Q: How does a helical binder grip a site that combines greasy side chains on strands with polar groups and acidic loops? The target is a DUF3850 domain-containing protein from Yersinia.

Target sequence: MRGVPAFHSLKIIPEHFDAVFIGYKKAELRLNDRNFSVGDCLILNEWELNAGYSGRSIVVEVTHVTPCDFAIPNYVMLSFEGIDSIDCYRDGSDEGIPF

Starting minibinder, 94 residues: SMSDREKDEYEELLNLHKKYIEALRELIRKFEEFAGKFGKDQKQADELYQEAKELLKAIEKVNTNSMPDLKKILLRYGAFAKKIRAFIAKLRAQ

A model of the two together, with the target as the first chain:
């Protein structure tokens, strides 16, 4: 029986955030310190060391969890797909496209 | 009572709730700004516009003291956002 999914807050650097946003980056390697499970959501908060959080975030759903102990103990590769809540559009005034 | 991790998750869900309301209001404003300008896609745009308005009403009314209810409406938002991204991609491919 599957319970209500967990939402895990994670930091992600701007380059990786942008890659997830445009749909190119579909996985993250993370220490499994939260018992990540298929169906959970990751709240990926854009953050960098000196500037901190930008305020941008994207939510993705975990579709697969691959143990990576063979390479690094207690890490997993989290495969995901975007359920992106925002920023899938931009101001179209400069390009004549509505979005 | 709630553990520290559950309290942190709850606070993040409340932040998403606020962000999603703002995002829906902005999306609705964009649909209204470009009303009638979707050409052959106008019917789909109208349907998405109505769905956005219905979702906004629902998310504004959700019991934010219920984590299950809050998670459910935020996941509903995610499903809708997927439709919006597909629509925008379609517009940009033309």
């Amino acid at each position: 029986m599957r319970g209500v999914p967990a939402f895990h807050s994670l930091k992600i650097i701007p380059e990786h955030f942008d890659a997830v946003f445009i749909g190119y980056k579909k996985a993250e390697l993370r220490l499994n310190d939260r018992n990540f499970s298929v169906g959970d959501c990751l709240i990926l908060n854009e953050w960098e060391l000196n500037a901190g959080y930008s305020g941008r975030s994207i939510v993705v759903e975990v579709t697969h969890v691959t143990p990576c102990d063979f390479a690094i103990p207690n890490y997993v590769m989290l495969s995901f797909e975007g359920i992106d809540s925002i920023d899938c559009y931009r101001d179209g005034s400069d390009e004549g496209i509505p979005f | 009572s709630m553990s520290d991790r559950e309290k942190d998750e709850y606070e993040e869900l409340l932040n998403l709730h606020k962000k999603y309301i703002e995002a829906l209001r902005e999306l609705i404003r964009k649909f209204e700004e470009f009303a009638g300008k979707f050409g052959k896609d106008q019917k789909q745009a109208d349907e998405l516009y109505q769905e956005a308005k219905e979702l906004l009403k629902a998310i504004e009314k959700v019991n934010t003291n219920s984590m299950p209810d809050l998670k459910k409406i935020l996941l509903r938002y995610g499903a809708f956002a997927k439709k919006i991204r597909a629509f925008i991609a379609k517009l940009r491919a033309q």

A: It has to cover the nonpolar surface while leaving polar groups with partners or water. Every structure and every effect on binding here is computed, not measured.

Q: Is the binder swap Y20→F likely to strengthen binding?

A: No, it probably weakens it greatly, so the start remains the incumbent, the best design so far. Y20, in helix 1, only grazes target V59, and without its hydroxyl the binder cannot be placed reliably. That faint contact doesn't explain the loss.

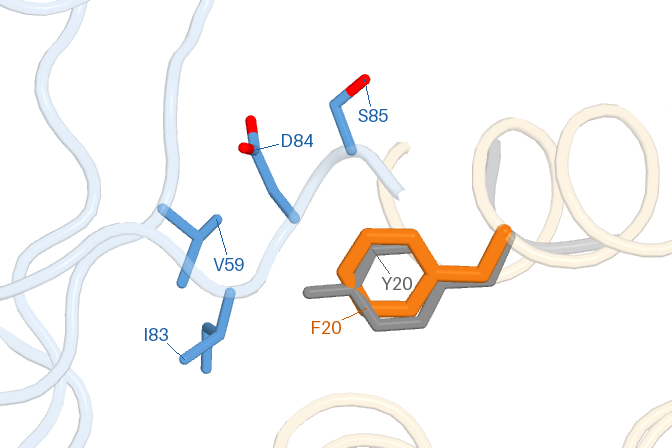
Y20→F near target V59, I83, D84 and S85, with the old side chain gray, the new one orange and target residues blue. Only one of the repeated predictions is pictured each time, with dashes for its possible hydrogen bonds; the discussion ignores those that don't recur across predictions.

Q: With L13→W, would the complex be more or less stable?

A: Less stable, by prediction. L13 in helix 1 rests on target F7. Tryptophan also reaches target I43, but binder E9 loses its hold on target F7, suggesting that the bulky ring displaces its neighbors.

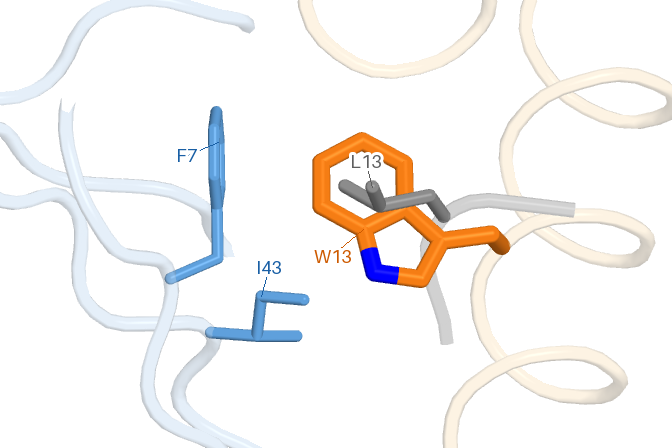
L13→W beside target F7 and I43.

Q: I'm worried F34→N might wreck binding. Should I be?

A: No, it is predicted to enhance it greatly, and this mutant becomes the incumbent. F34 in helix 1 lies against target P98; asparagine instead meets the target's last residue, F99, as binder L91 now does too. A smaller, polar side chain may let the target's tail settle better.

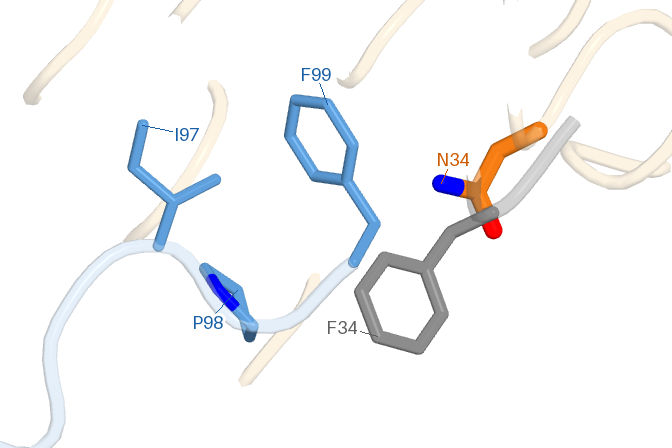
F34→N with target I97, P98 and F99.

Q: Is F31→I + R85→P likely to strengthen binding?

A: No, it probably weakens it sharply. Position 31 in helix 1 touches target F99 either way. In helix 3, proline loses arginine's hydrogen bonds to the backbone of target G82 and S85, and its contact with target I86. Proline may also distort the helix, but neither swap is isolated.

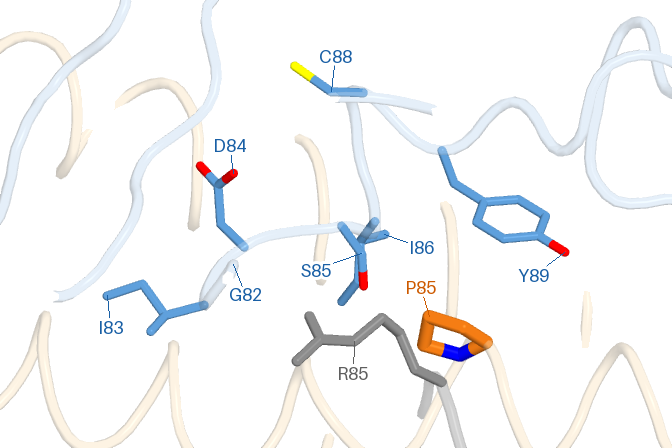
R85→P among target G82, I83, D84, S85, I86, C88 and Y89.

Q: Would E9→L make the complex more or less stable?

A: Much less stable in the prediction. E9 in helix 1 leans on target F7 and hydrogen-bonds to its backbone. Leucine keeps only the packing, and binder E12 and L16 lose contacts too, so that bond may steady this stretch of the incumbent.

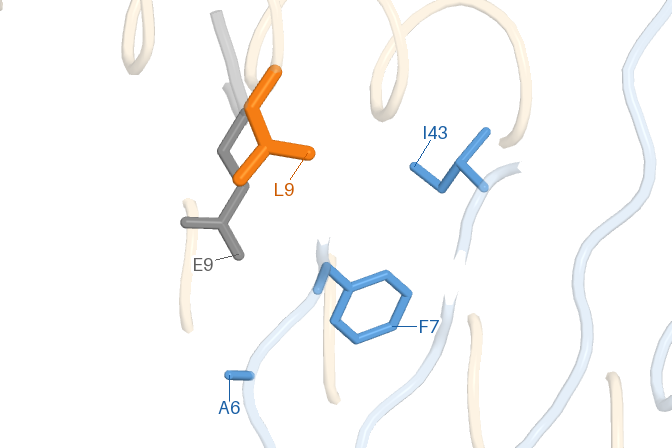
E9→L near target A6, F7 and I43.

Q: Should I worry about E12→S?

A: No, binding is expected to improve, and this mutant takes over as incumbent. Serine, in helix 1, keeps glutamate's hydrogen bond to target S9 and contact with target I43, adding a bond to target N45. A short polar group seems to suit these strands. Elsewhere, binder R5 gains a salt bridge to target D33, while binder E9 loses its backbone bond to target F7.

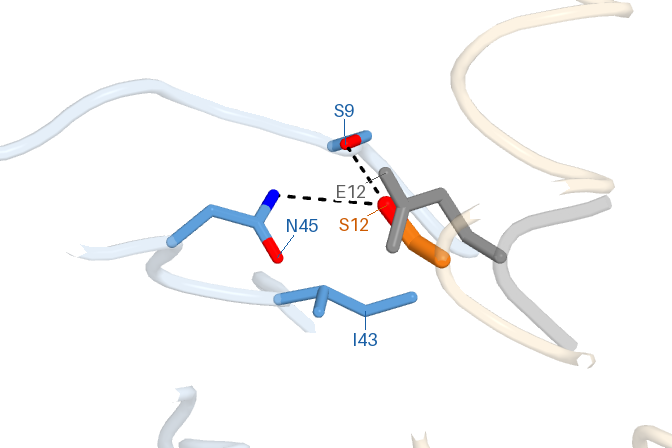
E12→S with target S9, I43 and N45.

Q: Is R5→E likely to tighten binding?

A: No, it probably weakens it. R5, early in helix 1, pairs with target D33 while lying against the like-charged target R34. Glutamate merely brushes that arginine, and its negative charge may be unwelcome near the aspartate.

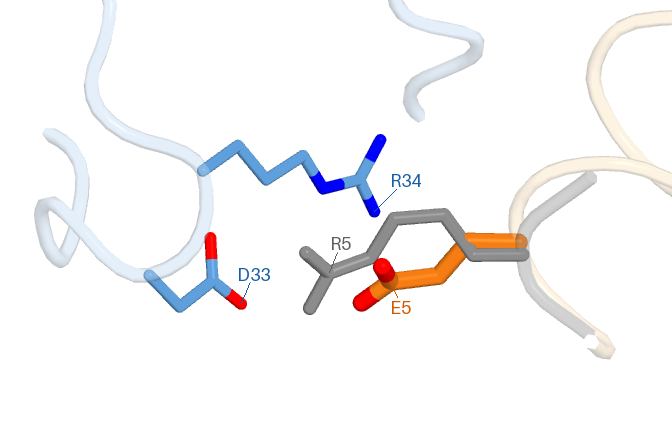
R5→E beside target D33 and R34.

Q: If E9→L + P68→E went in, would the complex be more or less stable?

A: More stable, by prediction, and both swaps join the incumbent. E9 now only rests on target F7, whereas leucine covers target S9 as well. P68 in helix 3 skims target V4, and glutamate there finds no lasting partner. Leucine may be acceptable now because, with binder S12 present, there is no backbone bond to lose, but neither swap can take the credit alone.

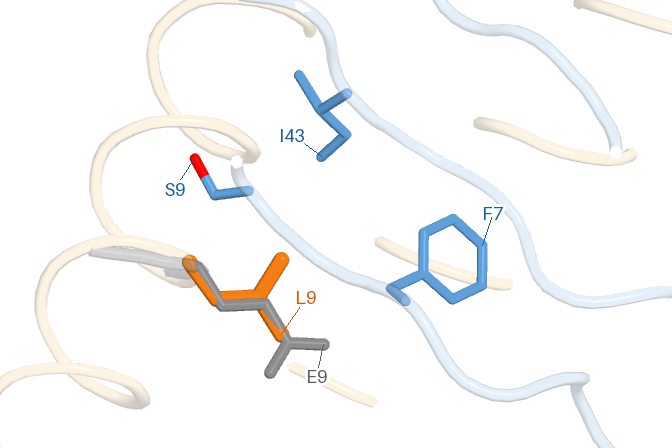
E9→L with target F7, S9 and I43.

Q: Could N34→Q wreck binding?

A: No, predicted binding hardly moves, so N34 stays. Both amides sit against target F99, and the extra methylene apparently adds nothing.

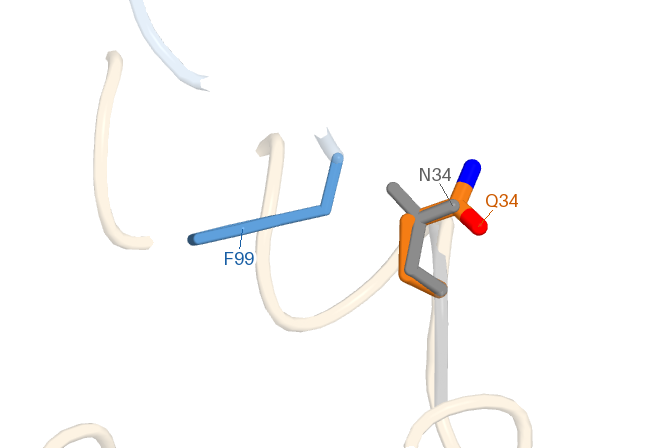
N34→Q beside target F99.

Q: Is R85→S likely to strengthen binding?

A: No, it is probably neutral, and R85 stays. Serine keeps the hydrogen bond to the backbone of target S85 but gives up packing along target S85 through C88. The long side chain looks dispensable, perhaps because binder I88 picks up target C88 and F99.

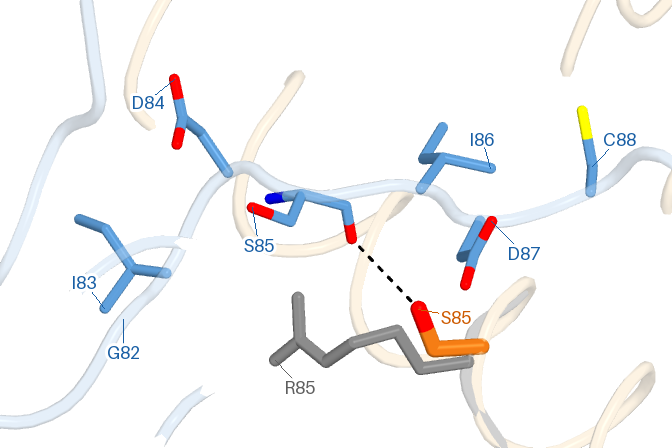
R85→S along target G82 through C88.

Q: Would L9→F leave the complex more or less stable?

A: Far less stable, as modelled. Phenylalanine keeps leucine's contacts with target F7 and S9 and reaches target I43, which binder L13 then loses. The ring may crowd a patch that is already filled.

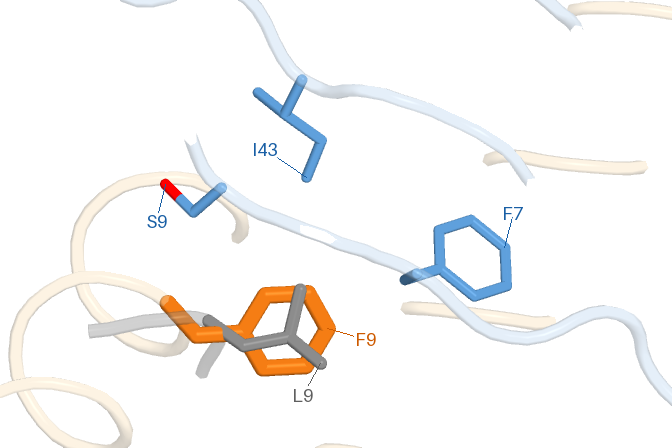
L9→F near target F7, S9 and I43.

Q: I'm worried about L9→P. Should I be?

A: Yes, binding is predicted to worsen greatly. Proline hardly reaches target F7 and S9, which leucine covers, and contacts around the binder's N-terminus rearrange. Lacking a backbone NH, proline plausibly disturbs helix 1.

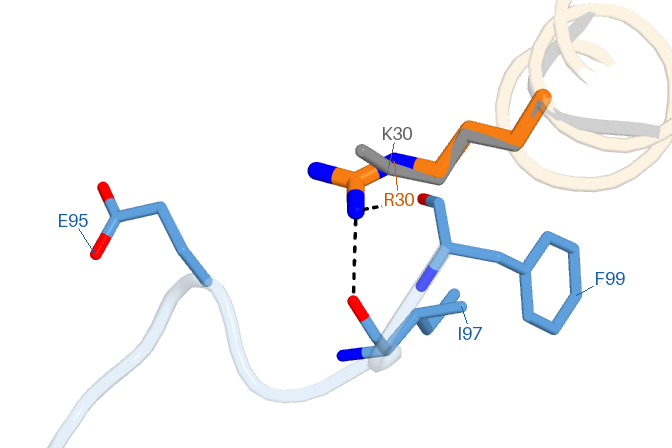
K30→R is shown with target E95, I97 and F99.

Q: Is that swap, K30→R, likely to strengthen binding?

A: No, it is probably neutral, so K30 stays. Both side chains, in helix 1, lie against target I97 and F99. Arginine adds hydrogen bonds to their backbones, which may do little more than replace bonds to water.

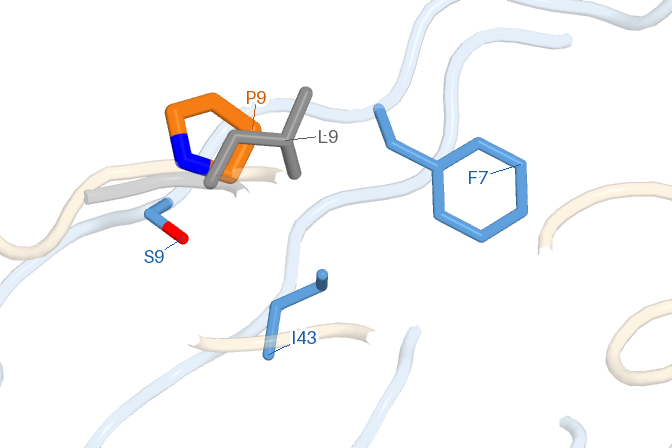
L9→P is shown with target F7, S9 and I43.

Q: With F38→E, would the complex be more or less stable?

A: About equally stable, by prediction, and F38 stays. This binder loop residue touches target F99, while glutamate makes no steady contact. Binder N34 gains a hydrogen bond to the backbone of target F99, which may compensate.

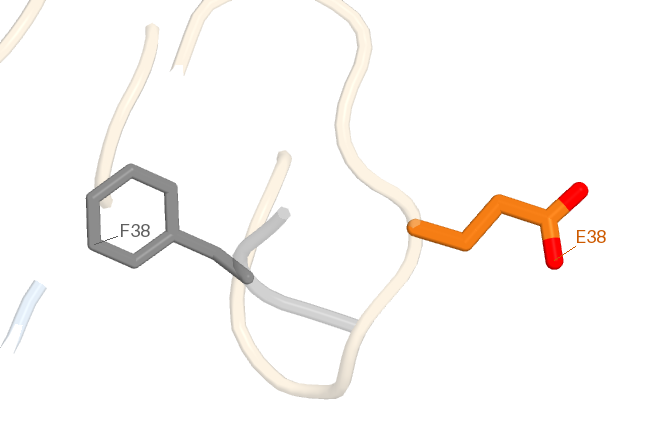
F38→E, with the old binder laid onto the new pose and no target residue close enough to draw.

Q: Might R5→W wreck binding?

A: No, it is expected to leave binding alone, and R5 stays. Tryptophan gives up the salt bridge to target D33 but lies against target R34 without charge repulsion. The bridge therefore seems optional, and glutamate's penalty here may reflect its charge or poor packing.

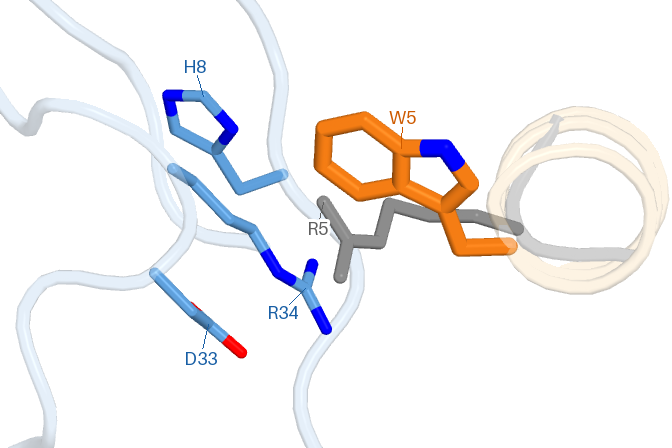
R5→W near target H8, D33 and R34.

Q: Is K30→L likely to strengthen binding?

A: No, probably neutral, so the incumbent stands. Leucine meets target I97 and F99 just as lysine does, suggesting that this position works through its hydrocarbon rather than its charge.

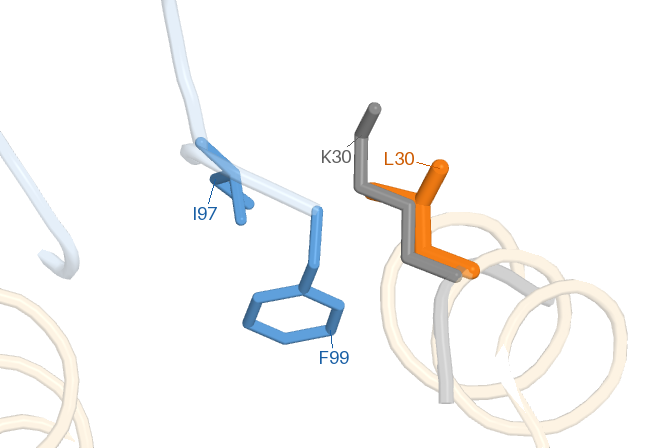
K30→L beside target I97 and F99.

Q: Which design comes out best overall?

A: The one carrying E9→L + E12→S + F34→N + P68→E. It is predicted to bind far better than the start, with a confidently modelled interface.

Final sequence: SMSDREKDLYESLLNLHKKYIEALRELIRKFEENAGKFGKDQKQADELYQEAKELLKAIEKVNTNSMEDLKKILLRYGAFAKKIRAFIAKLRAQ

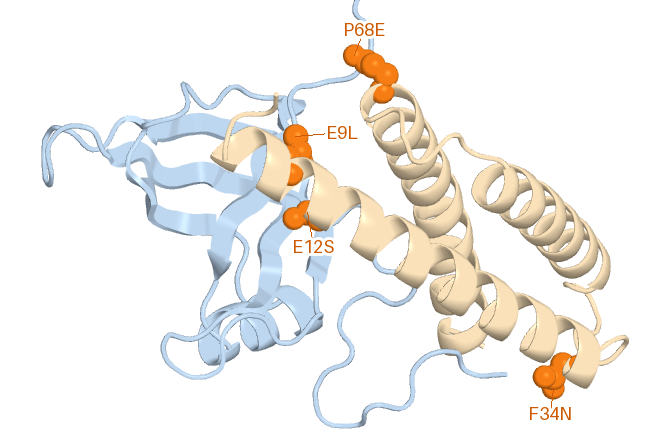
The whole final complex, with the target pale blue, the binder pale orange and side chains that differ from the start as orange spheres.

Q: So what does this target want from a binder?

A: The predictions favor moderately sized hydrophobic side chains, binder L9, L13, L16, L74 and L75, over target F7, I43 and V59, although L9 is favored only alongside binder S12 and E68. They favor a short polar group at binder 12 for target S9 and N45, and tyrosine at binder 20, which hydrogen-bonds to target D84 in the final complex.

At the target's tail, they prefer an amide to phenylalanine at binder 34, with binder F31 and L91 also cradling target F99. Binder positions 5, 30, 38 and 85 tolerate quite different side chains. The things to avoid in the binder are large rings at 9 and 13, glutamate at 5, and proline at 9 and possibly 85.